How can a small helical protein grip a surface made mostly of loops, where charged side chains sit among leucines and prolines? It must cover nonpolar patches without leaving buried charges unpaired. That is the problem posed by this beta-lactamase-related domain-containing protein from the Terrabacteria group.

Target sequence: MTESERDVTTNNATSRLQQTYDLIDSFIERGELDGAAVAVAWRGEPIGEHHAGNARPGVAATSTTVWPLASISKVYTAAAVVALVERGVLTLSMPVRMILPEVTGDGRETITLRHLLTHTSGLIYESPEMEQRLLTQTPLDELVDEALTYSLQFSPGSQHAYSDYNYAIAGRAAAVAAGRPFPELVRELVLDPAGLRDTWFPPSDEIFGRLAKVAGPLGEGTPGDMYNGDYGLGMAHPAFGVSATVSDLLRFGLLFAPGGKTRVLSEAGVRVMTTDQTGGNTPGSLLPDLPAQHTPWGAGFSVKGNTGMSGDLLSTASFGHGGATGCTLQIDPVDDIVIAYVSNKHARTGRPPFTRRQVSVVNTVMAALTRSPLR

Starting minibinder: MSENEKFRKRLKEFLNRFKMQNKELAKELLSKLHRLTDEDLQEIKEIASGVAHASEDIQIDVLIEALFRILNR

Computed backbone of the complex, before any changes:
């Protein structure tokens, strides 16, 4: 392909995203969101970025807006853990109690780091008293201690159940094993080597004016505000505490894409994060007396498979992660596409039926970039 | 405990967890949960079974949408 032919192909790919941008603008125009942003890479190259609406009342969303990533943060935590595995500090197969001797009782003795990162530990999702814990601004270490007071839902490794406690405990285990605060490990092992200069765990005071305001479960301005206040942001929770610009989120996703130019982990480390590591048949259902399907999960990333909700047009080998704030990061390794989408309003706010705006965004990108040229 | 009482208990547990995603809707549905008849419970079981192979987020949305429709008709 000549330089002129490549230039025309790149321009065509960029112009193909106009339908995606129009869709996002329509969310703002219809009053469904206050603000949103998208960034897309194809074959290792960033090809488009769009910002719509407001990051906060009276403040436009721009390329410098820093968005709370909510549960996408778990993939940053997992990358730091895998980086420690590559350095021989940890193993995924080791029982967590060898690092955290308090992880004992009720069968917890057999929980491994792999169980935590793949959501197969049996730990419950979060405190049944989570509203009260947030309202009284309970410190992270106390939230993690509380996890160990609840019975496991199932034997470690036998089922799949998503849990914030899994990642809180993984973060503590990493900090203890390395002898350093977990946010410093994430910065030094993941963010700095990847050049992610607009990614924060936690945000500093200097960037306060750049933070998007996002809806949280307890509302903006309450003592327990998870996403917009000093307590929630400062907690640096391994399950949801990362904030980034949409372009830095895209760069993070490129670390795992076939065409990406930068690696923080070895190819084996990337593979462990991006392919199913649950050990096989780990059914996951909200109603366990009913038939359930295997829920594929890497060490960090959700694996799309046949039934993932991340995007209908993603290949079955695609992997990614969503967040409660309506954000998603998706990597399709078959078509070599990375999609980063952020917004400041949760899809389940209000009354049903719920929209899945992030799914529509992903679908329009996939359709635009995989279009047959003629036949 | 009957199968319907076990299922009703699971619905309560599900709605309590859902509070962290939409507190007002969860509280509304919890307050109305006693209205479910045995026939309603069977309808909800069939709906949930139809999406049990789907991702957790799809299962949540479908289940909440079904509960909302049934409890408000």
């Amino acid at each position: 392909m000549t330089e002129s032919e490549r230039d025309v192909t790149t321009n065509n790919a960029t112009s193909r995203l106009q339908q995606t941008y129009d869709l996002i603008d329509s969310f703002i125009e219809r009053g469904e969101l206050d603000g949103a942003a998208v960034a897309v890479a194809w074959r290792g190259e960033p090809i488009g970025e769009h910002h719509a609406g407001n990051a906060r009342p009276g403040v436009a969303a721009t390329s410098t807006t820093v968005w709370p990533l909510a549960s996408i943060s778990k993939v940053y935590t997992a990358a730091a853990v895998v980086a420690l595995v590559e350095r021989g500090v940890l193993t995924l197969s080791m029982p967590v109690r060898m690092i955290l001797p308090e992880v004992t009782g009720d069968g917890r003795e057999t929980i491994t780091l792999r169980h935590l990162l793949t959501h197969t530990s049996g730990l419950i999702y979060e405190s049944p008293e989570m509203e009260q814990r947030l309202l009284t601004q309970t410190p992270l270490d106390e939230l993690v201690d509380e996890a160990l007071t609840y019975s496991l839902q199932f034997s470690p490794g036998s089922q799949h159940a998503y849990s914030d406690y899994n990642y809180a405990i993984a973060g503590r285990a990493a900090a203890v094993a390395a002898g350093r605060p977990f946010p410093e490990l994430v910065r030094e092992l993941v963010l700095d080597p990847a050049g992610l200069r607009d990614t924060w765990f936690p945000p500093s005071d200097e960037i306060f004016g750049r933070l998007a305001k996002v809806a949280g479960p307890l509302g903006e301005g309450t003592p327990g505000d998870m996403y917009n206040g000093d307590y929630g942001l400062g907690m640096a929770h391994p399950a949801f505490g990362v904030s980034a610009t949409v372009s830095d989120l895209l760069r993070f996703g490129l670390l795992f894409a076939p065409g990406g130019k930068t690696r923080v982990l070895s190819e084996a480390g990337v593979r462990v994060m991006t392919t199913d590591q649950t050990g096989g048949n780990t059914p996951g259902s909200l109603l366990p007396d009913l038939p359930a399907q295997h829920t594929p999960w890497g060490a960090g990333f959700s694996v799309k498979g046949n039934t993932g909700m991340s995007g209908d047009l993603l290949s079955t080998a695609s992997f990614g992660h969503g967040g409660a704030t309506g954000c998603t990061l998706q990597i399709d390794p078959v078509d070599d596409i990375v999609i980063a989408y952020v917004s400041n309003k949760h899809a389940r706010t209000g009354r049903p039926p719920f929209t899945r705006r992030q799914v529509s965004v992903v679908n329009t990108v996939m359709a635009a970039l995989t279009r047959s040229p003629l036949r | 405990m009957s199968e319907n009482e076990k299922f009703r208990k699971r619905l309560k547990e599900f709605l309590n967890r859902f509070k962290m995603q939409n507190k007002e809707l969860a509280k509304e549905l919890l307050s109305k949960l006693h209205r479910l008849t045995d026939e309603d419970l069977q309808e909800i079981k069939e709906i949930a079974s139809g999406v049990a192979h789907a991702s957790e987020d799809i299962q949540i949305d479908v289940l909440i949408e079904a509960l909302f429709r049934i409890l408000n008709r």

All structures and binding effects here, however reasonable they look, are computed rather than measured. Each mutant is compared with the baseline, the best design so far. The binder has 73 residues, so every residue numbered higher belongs to the target.

## Mutant 1

Q: What do M20V in helix 1 and D61V in helix 4 do?

A: Predicted affinity decreases, and the baseline stays. Binder Met20 originally rests on target Met130, while Asp61 forms salt bridges with Arg348 and Arg356. Valine cannot pair with arginine, a likely cost, but the mutant cannot be placed reliably enough to read its contacts.

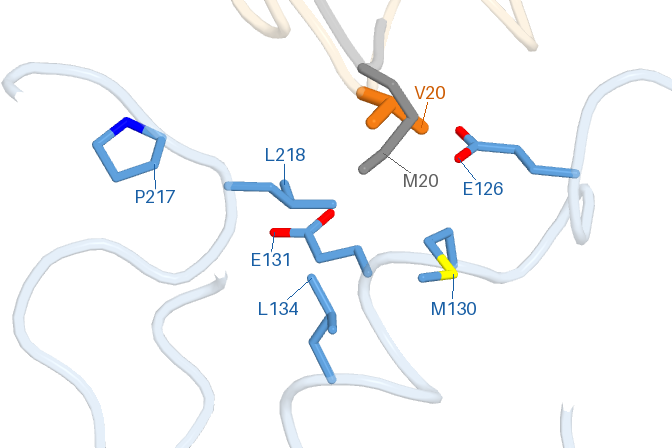
M20V near Met130, Glu131 and Leu218, with the old side chain gray, the new one orange and target residues blue. Here and below, any dashes link polar atoms that lie close in one sampled model; the text follows the consensus of the predictions, so the two can differ.

## Mutant 2

Q: How do Q21I, E28A and E65M, in helices 1, 2 and 4, fare?

A: Predicted affinity is essentially unchanged, so none is kept. Position 21 trades a hydrogen bond to Arg348 for packing against Ala324, His346 and Arg348. Ala28 loses the Arg351 salt bridge, and Met65 loses the hydrogen bond to Phe354's backbone. New packing may offset these losses.

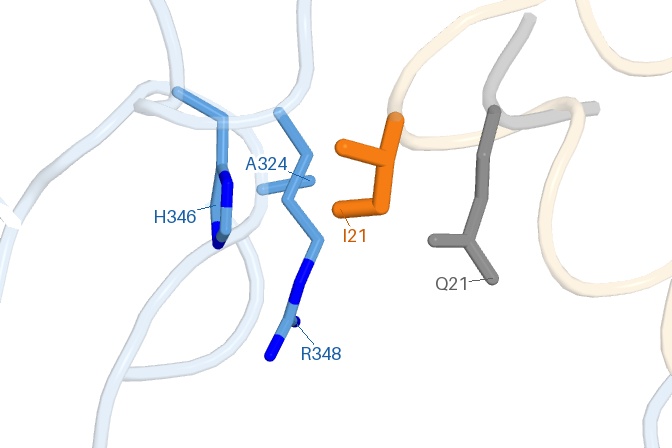
Q21I beside target Ala324, His346 and Arg348.

## Mutant 3

Q: What follows from R10S, K23E and I58Y, in those same helices?

A: The calculation is indifferent, and the baseline stands. Ser10 gives up the Asp289 salt bridge. Glu23 faces Glu131 with a like charge but touches Leu218, and position 58 shifts from Met309 to Arg356. The contacts do not clearly explain why poorer charge pairing is tolerated.

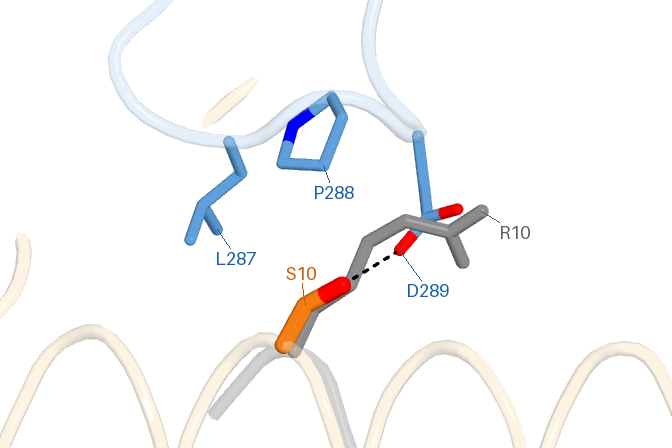
R10S beside target Leu287, Pro288 and Asp289.

## Mutant 4

Q: What about M20W with D57K in helix 4?

A: The pair is expected to hurt and is dropped. Trp20 keeps Met130, adding Leu218 and a hydrogen bond to Glu126. Lys57, however, replaces the salt bridge to Arg348 with a like charge, which probably outweighs those gains.

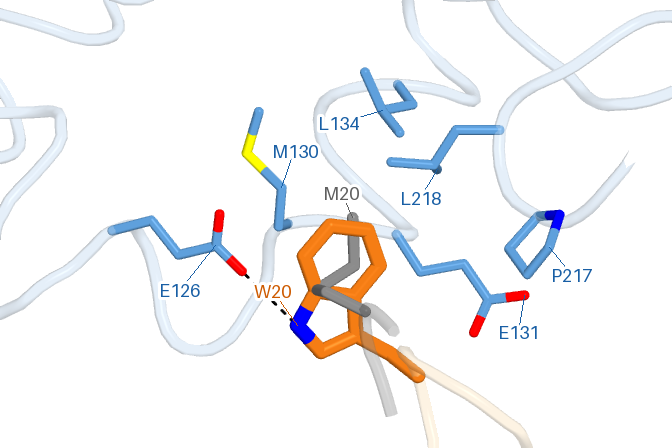
M20W among target Glu126, Met130 and Leu218.

## Mutant 5

Q: How does F7Y in helix 1 combine with D61W?

A: The calculation disfavors it, so neither stays. Tyr7 touches Leu287 as phenylalanine does. Trp61 still lies against Phe354 but forfeits the salt bridges to Arg348 and Arg356, the likelier cause.

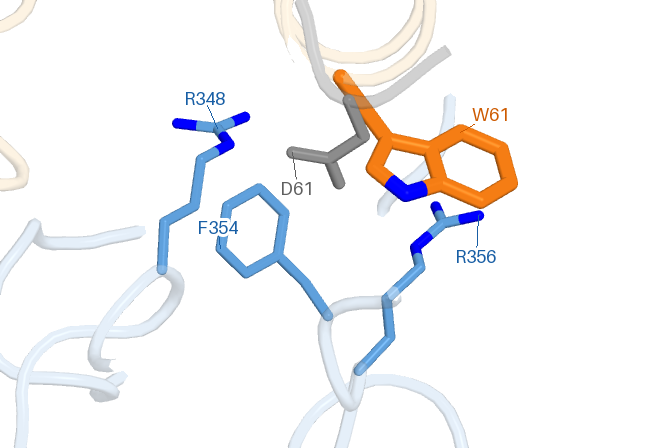
D61W with target Arg348, Phe354 and Arg356.

## Mutant 6

Q: What happens with H53G in a loop and E56H in the adjoining helix 4?

A: Predicted affinity increases, making this the baseline. Position 53 exchanges contact with Gln293 for a backbone hydrogen bond to Thr307, and position 56 moves from Leu286 to Tyr162. Binder Phe7 also shifts from Leu287 to Asp289 and Leu290. Glycine's flexibility may let the binder settle differently, though neither mutation is tested alone.

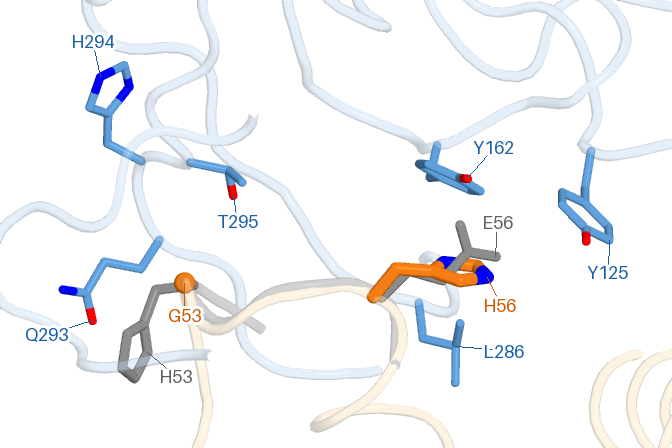
H53G and E56H near target Tyr162, Leu286 and Gln293, with the old binder laid onto the new pose.

## Mutant 7

Q: What do R10L and M20Q do alongside F68Y in helix 4?

A: Predicted affinity decreases sharply, and all are discarded. Leu10 loses the Asp289 salt bridge. Gln20 hydrogen-bonds to the backbone of Ser127 and Met130 but leaves Leu218, while Tyr68 retains Arg351 and Pro352. Lost charge pairing and nonpolar contact may both contribute.

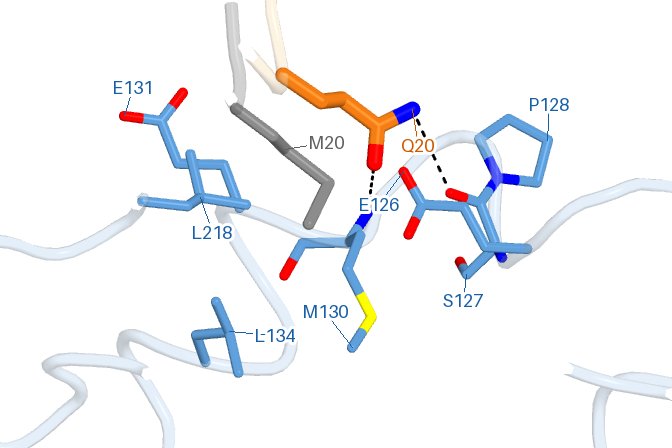
M20Q near target Ser127, Met130 and Leu218.

## Mutant 8

Q: And F68Y with E3P, at the start of helix 1?

A: This mutant is disfavored and set aside. Pro3 loses a marginal contact with Asp289, and Tyr68 keeps phenylalanine's partners. Elsewhere, binder Phe7 and Lys45 leave Asp289 as Lys6 reaches it. These shifts offer no clear explanation.

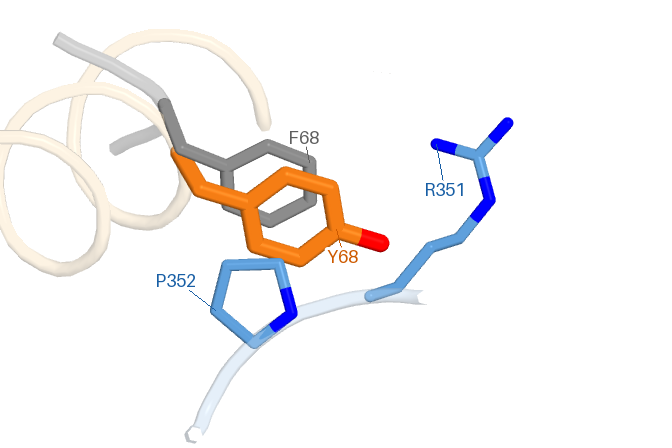
F68Y against target Arg351 and Pro352.

## Mutant 9

Q: How does R10H fare with Q42E and S49A in helix 3?

A: Together they are expected to help, and all join the baseline. His10 replaces the Asp289 salt bridge with a hydrogen bond and adds contact with Leu287. Position 42 stays off the target, and Ala49 remains on Pro291. Histidine and alanine may suit this partly nonpolar loop, but the credit cannot be divided.

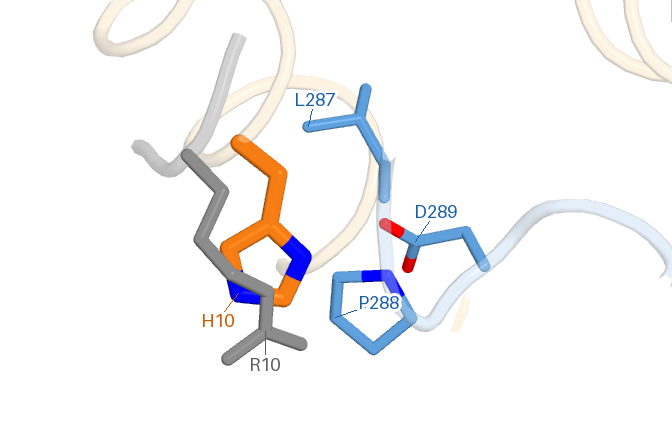
R10H beside target Leu287, Pro288 and Asp289.

## Mutant 10

Q: What comes of L25F in helix 2, with D61N and E65V?

A: The calculation strongly disfavors them, leaving the baseline intact. Phe25 adds contact with Arg351, but Asn61 offers only a hydrogen bond to Arg348 in place of aspartate's salt bridges. Val65 loses its links to Arg356 and Phe354's backbone. Removing acids beside these arginines probably dominates.

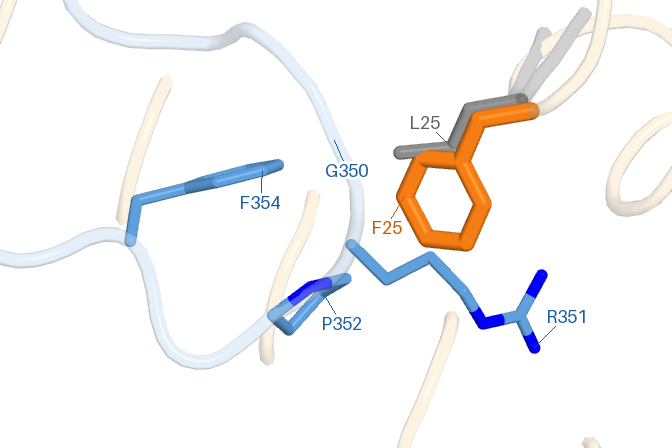
L25F near target Arg351, Pro352 and Phe354.

## Mutant 11

Q: What do E3P and F68Y do on the present baseline?

A: This time predicted affinity increases, and both are kept. Position 3 only grazes Asp289 before and after, and position 68 stays on Arg351 and Pro352. Contacts do not explain the reversal, which may reflect the changed background or variability in the calculation.

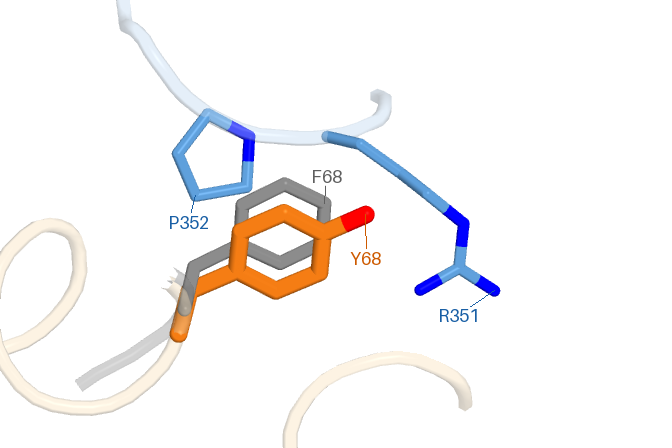
F68Y against target Arg351 and Pro352.

## Mutant 12

Q: What about the helix 4 neighbors I64F and E65R?

A: They are expected to hurt badly and are dropped. Phe64 meets Phe354 as isoleucine does. Arg65 keeps Pro352 and Pro353 but loses the hydrogen bond to Phe354's backbone. Added bulk and positive charge may both sit poorly against this arginine-rich loop.

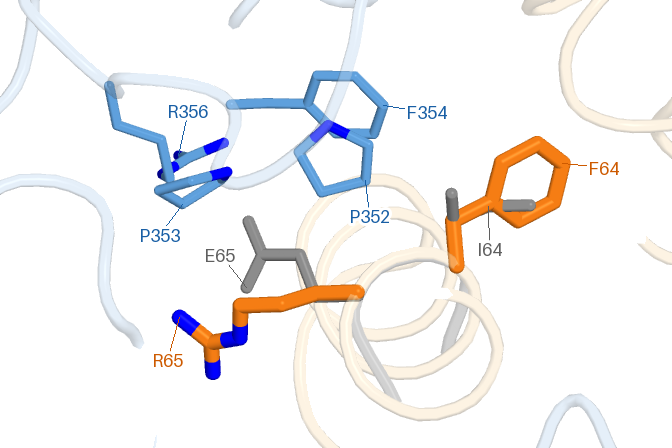
E65R and I64F near target Pro352, Pro353, Phe354 and Arg356.

## Mutant 13

Q: How do Q21D, Y68I and the loop mutation A52F fare?

A: Predicted affinity decreases steeply, so the baseline holds. Asp21 gains a salt bridge to Arg348 and Phe52 adds Pro291, but Ile68 leaves Arg351. Binder Asp57 also loses its packing and backbone hydrogen bond with Arg348, suggesting that an established network is disturbed.

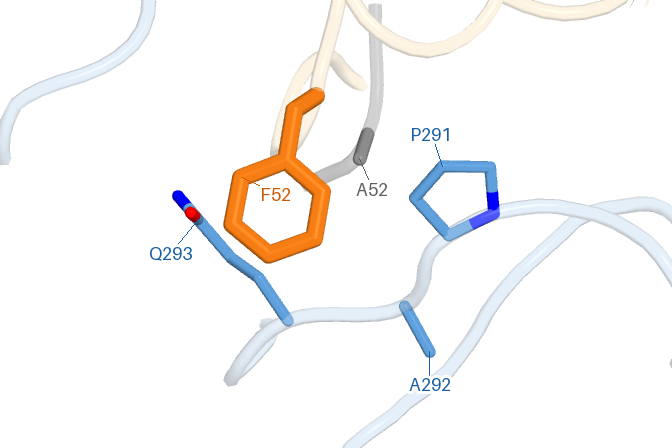
A52F beside target Pro291, Ala292 and Gln293.

## Mutant 14

Q: What results from Q21Y with Y68L?

A: The pair is disfavored and not retained. Tyr21 hydrogen-bonds to Glu126 instead of Arg348, while Leu68 keeps tyrosine's partners. The cost may lie elsewhere, as binder Lys23 loses its salt bridge to Glu131 and Gly53 its hydrogen bond to Thr307.

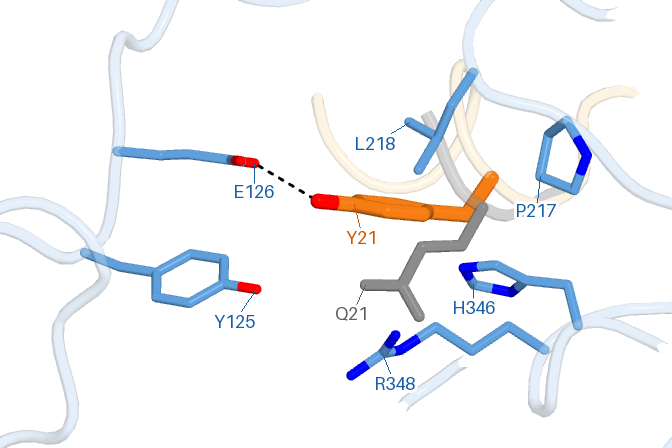
Q21Y among target Glu126, Leu218, His346 and Arg348.

## Mutant 15

Q: What do D61P and I64L do within helix 4?

A: Predicted affinity decreases, and neither is kept. Both positions still touch Phe354, but Pro61 loses the salt bridges to Arg348 and Arg356. Proline may also distort the helix, consistent with Asp57 losing its backbone hydrogen bond to Arg348.

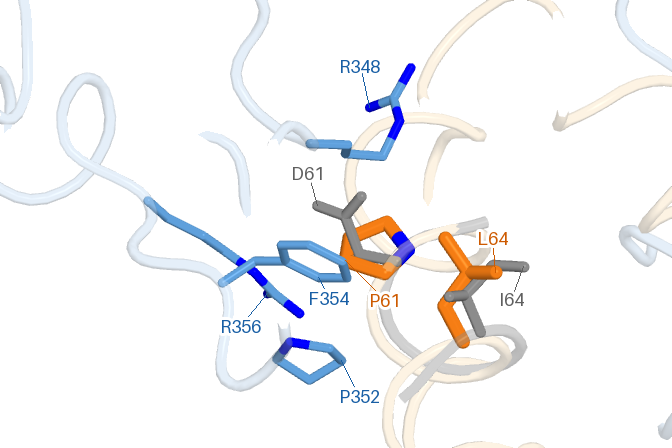
D61P and I64L near target Arg348, Phe354 and Arg356.

## Mutant 16

Q: How do K6R and Q21T in helix 1 fare?

A: Predicted affinity holds about level, and the baseline remains. Position 6 only brushes Asp289 either way. The shorter Thr21 hardly reaches His346 and Arg348 and loses glutamine's hydrogen bond, which appears dispensable.

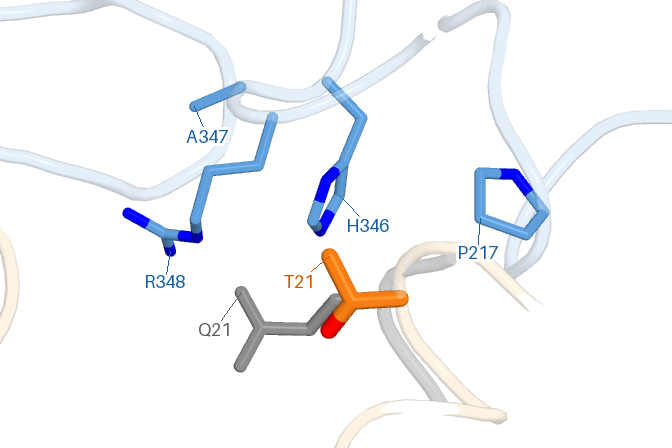
Q21T near target Pro217, His346 and Arg348.

## What the predictions favor

The best design carries E3P, R10H, Q42E, S49A, H53G, E56H and F68Y. The calculation favors it strongly over the start and models its interface with confidence.

Final sequence: MSPNEKFRKHLKEFLNRFKMQNKELAKELLSKLHRLTDEDLEEIKEIAAGVAGASHDIQIDVLIEALYRILNR

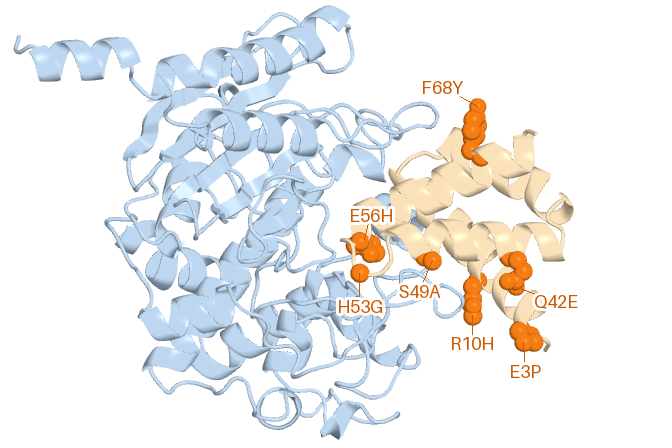
The final complex, with the target pale blue, the binder pale orange and side chains that differ from the start as orange spheres.

The predictions favor acids facing the target's arginine-rich loop: binder Asp57 at Arg348, Asp61 at Arg348 and Arg356, and Glu65 at Phe354's backbone. Every mutant replacing Asp61 is disfavored, though each carries other mutations too.

Around these, they favor nonpolar cover: Phe14, Ile60 and Leu63 on Leu286, Ile64 on Phe354, Met20 against Leu134 and Leu218, and an aromatic residue 68 over Arg351 and Pro352. Gly53 with His56, and His10 with Glu42 and Ala49, are favored as sets.

Position 21 appears to tolerate isoleucine or threonine, whereas mutants carrying aspartate or tyrosine there are disfavored. The predictions also discourage positive charge at 57 or 65, replacing Met20, and adding contacts at the expense of the network around target Arg348.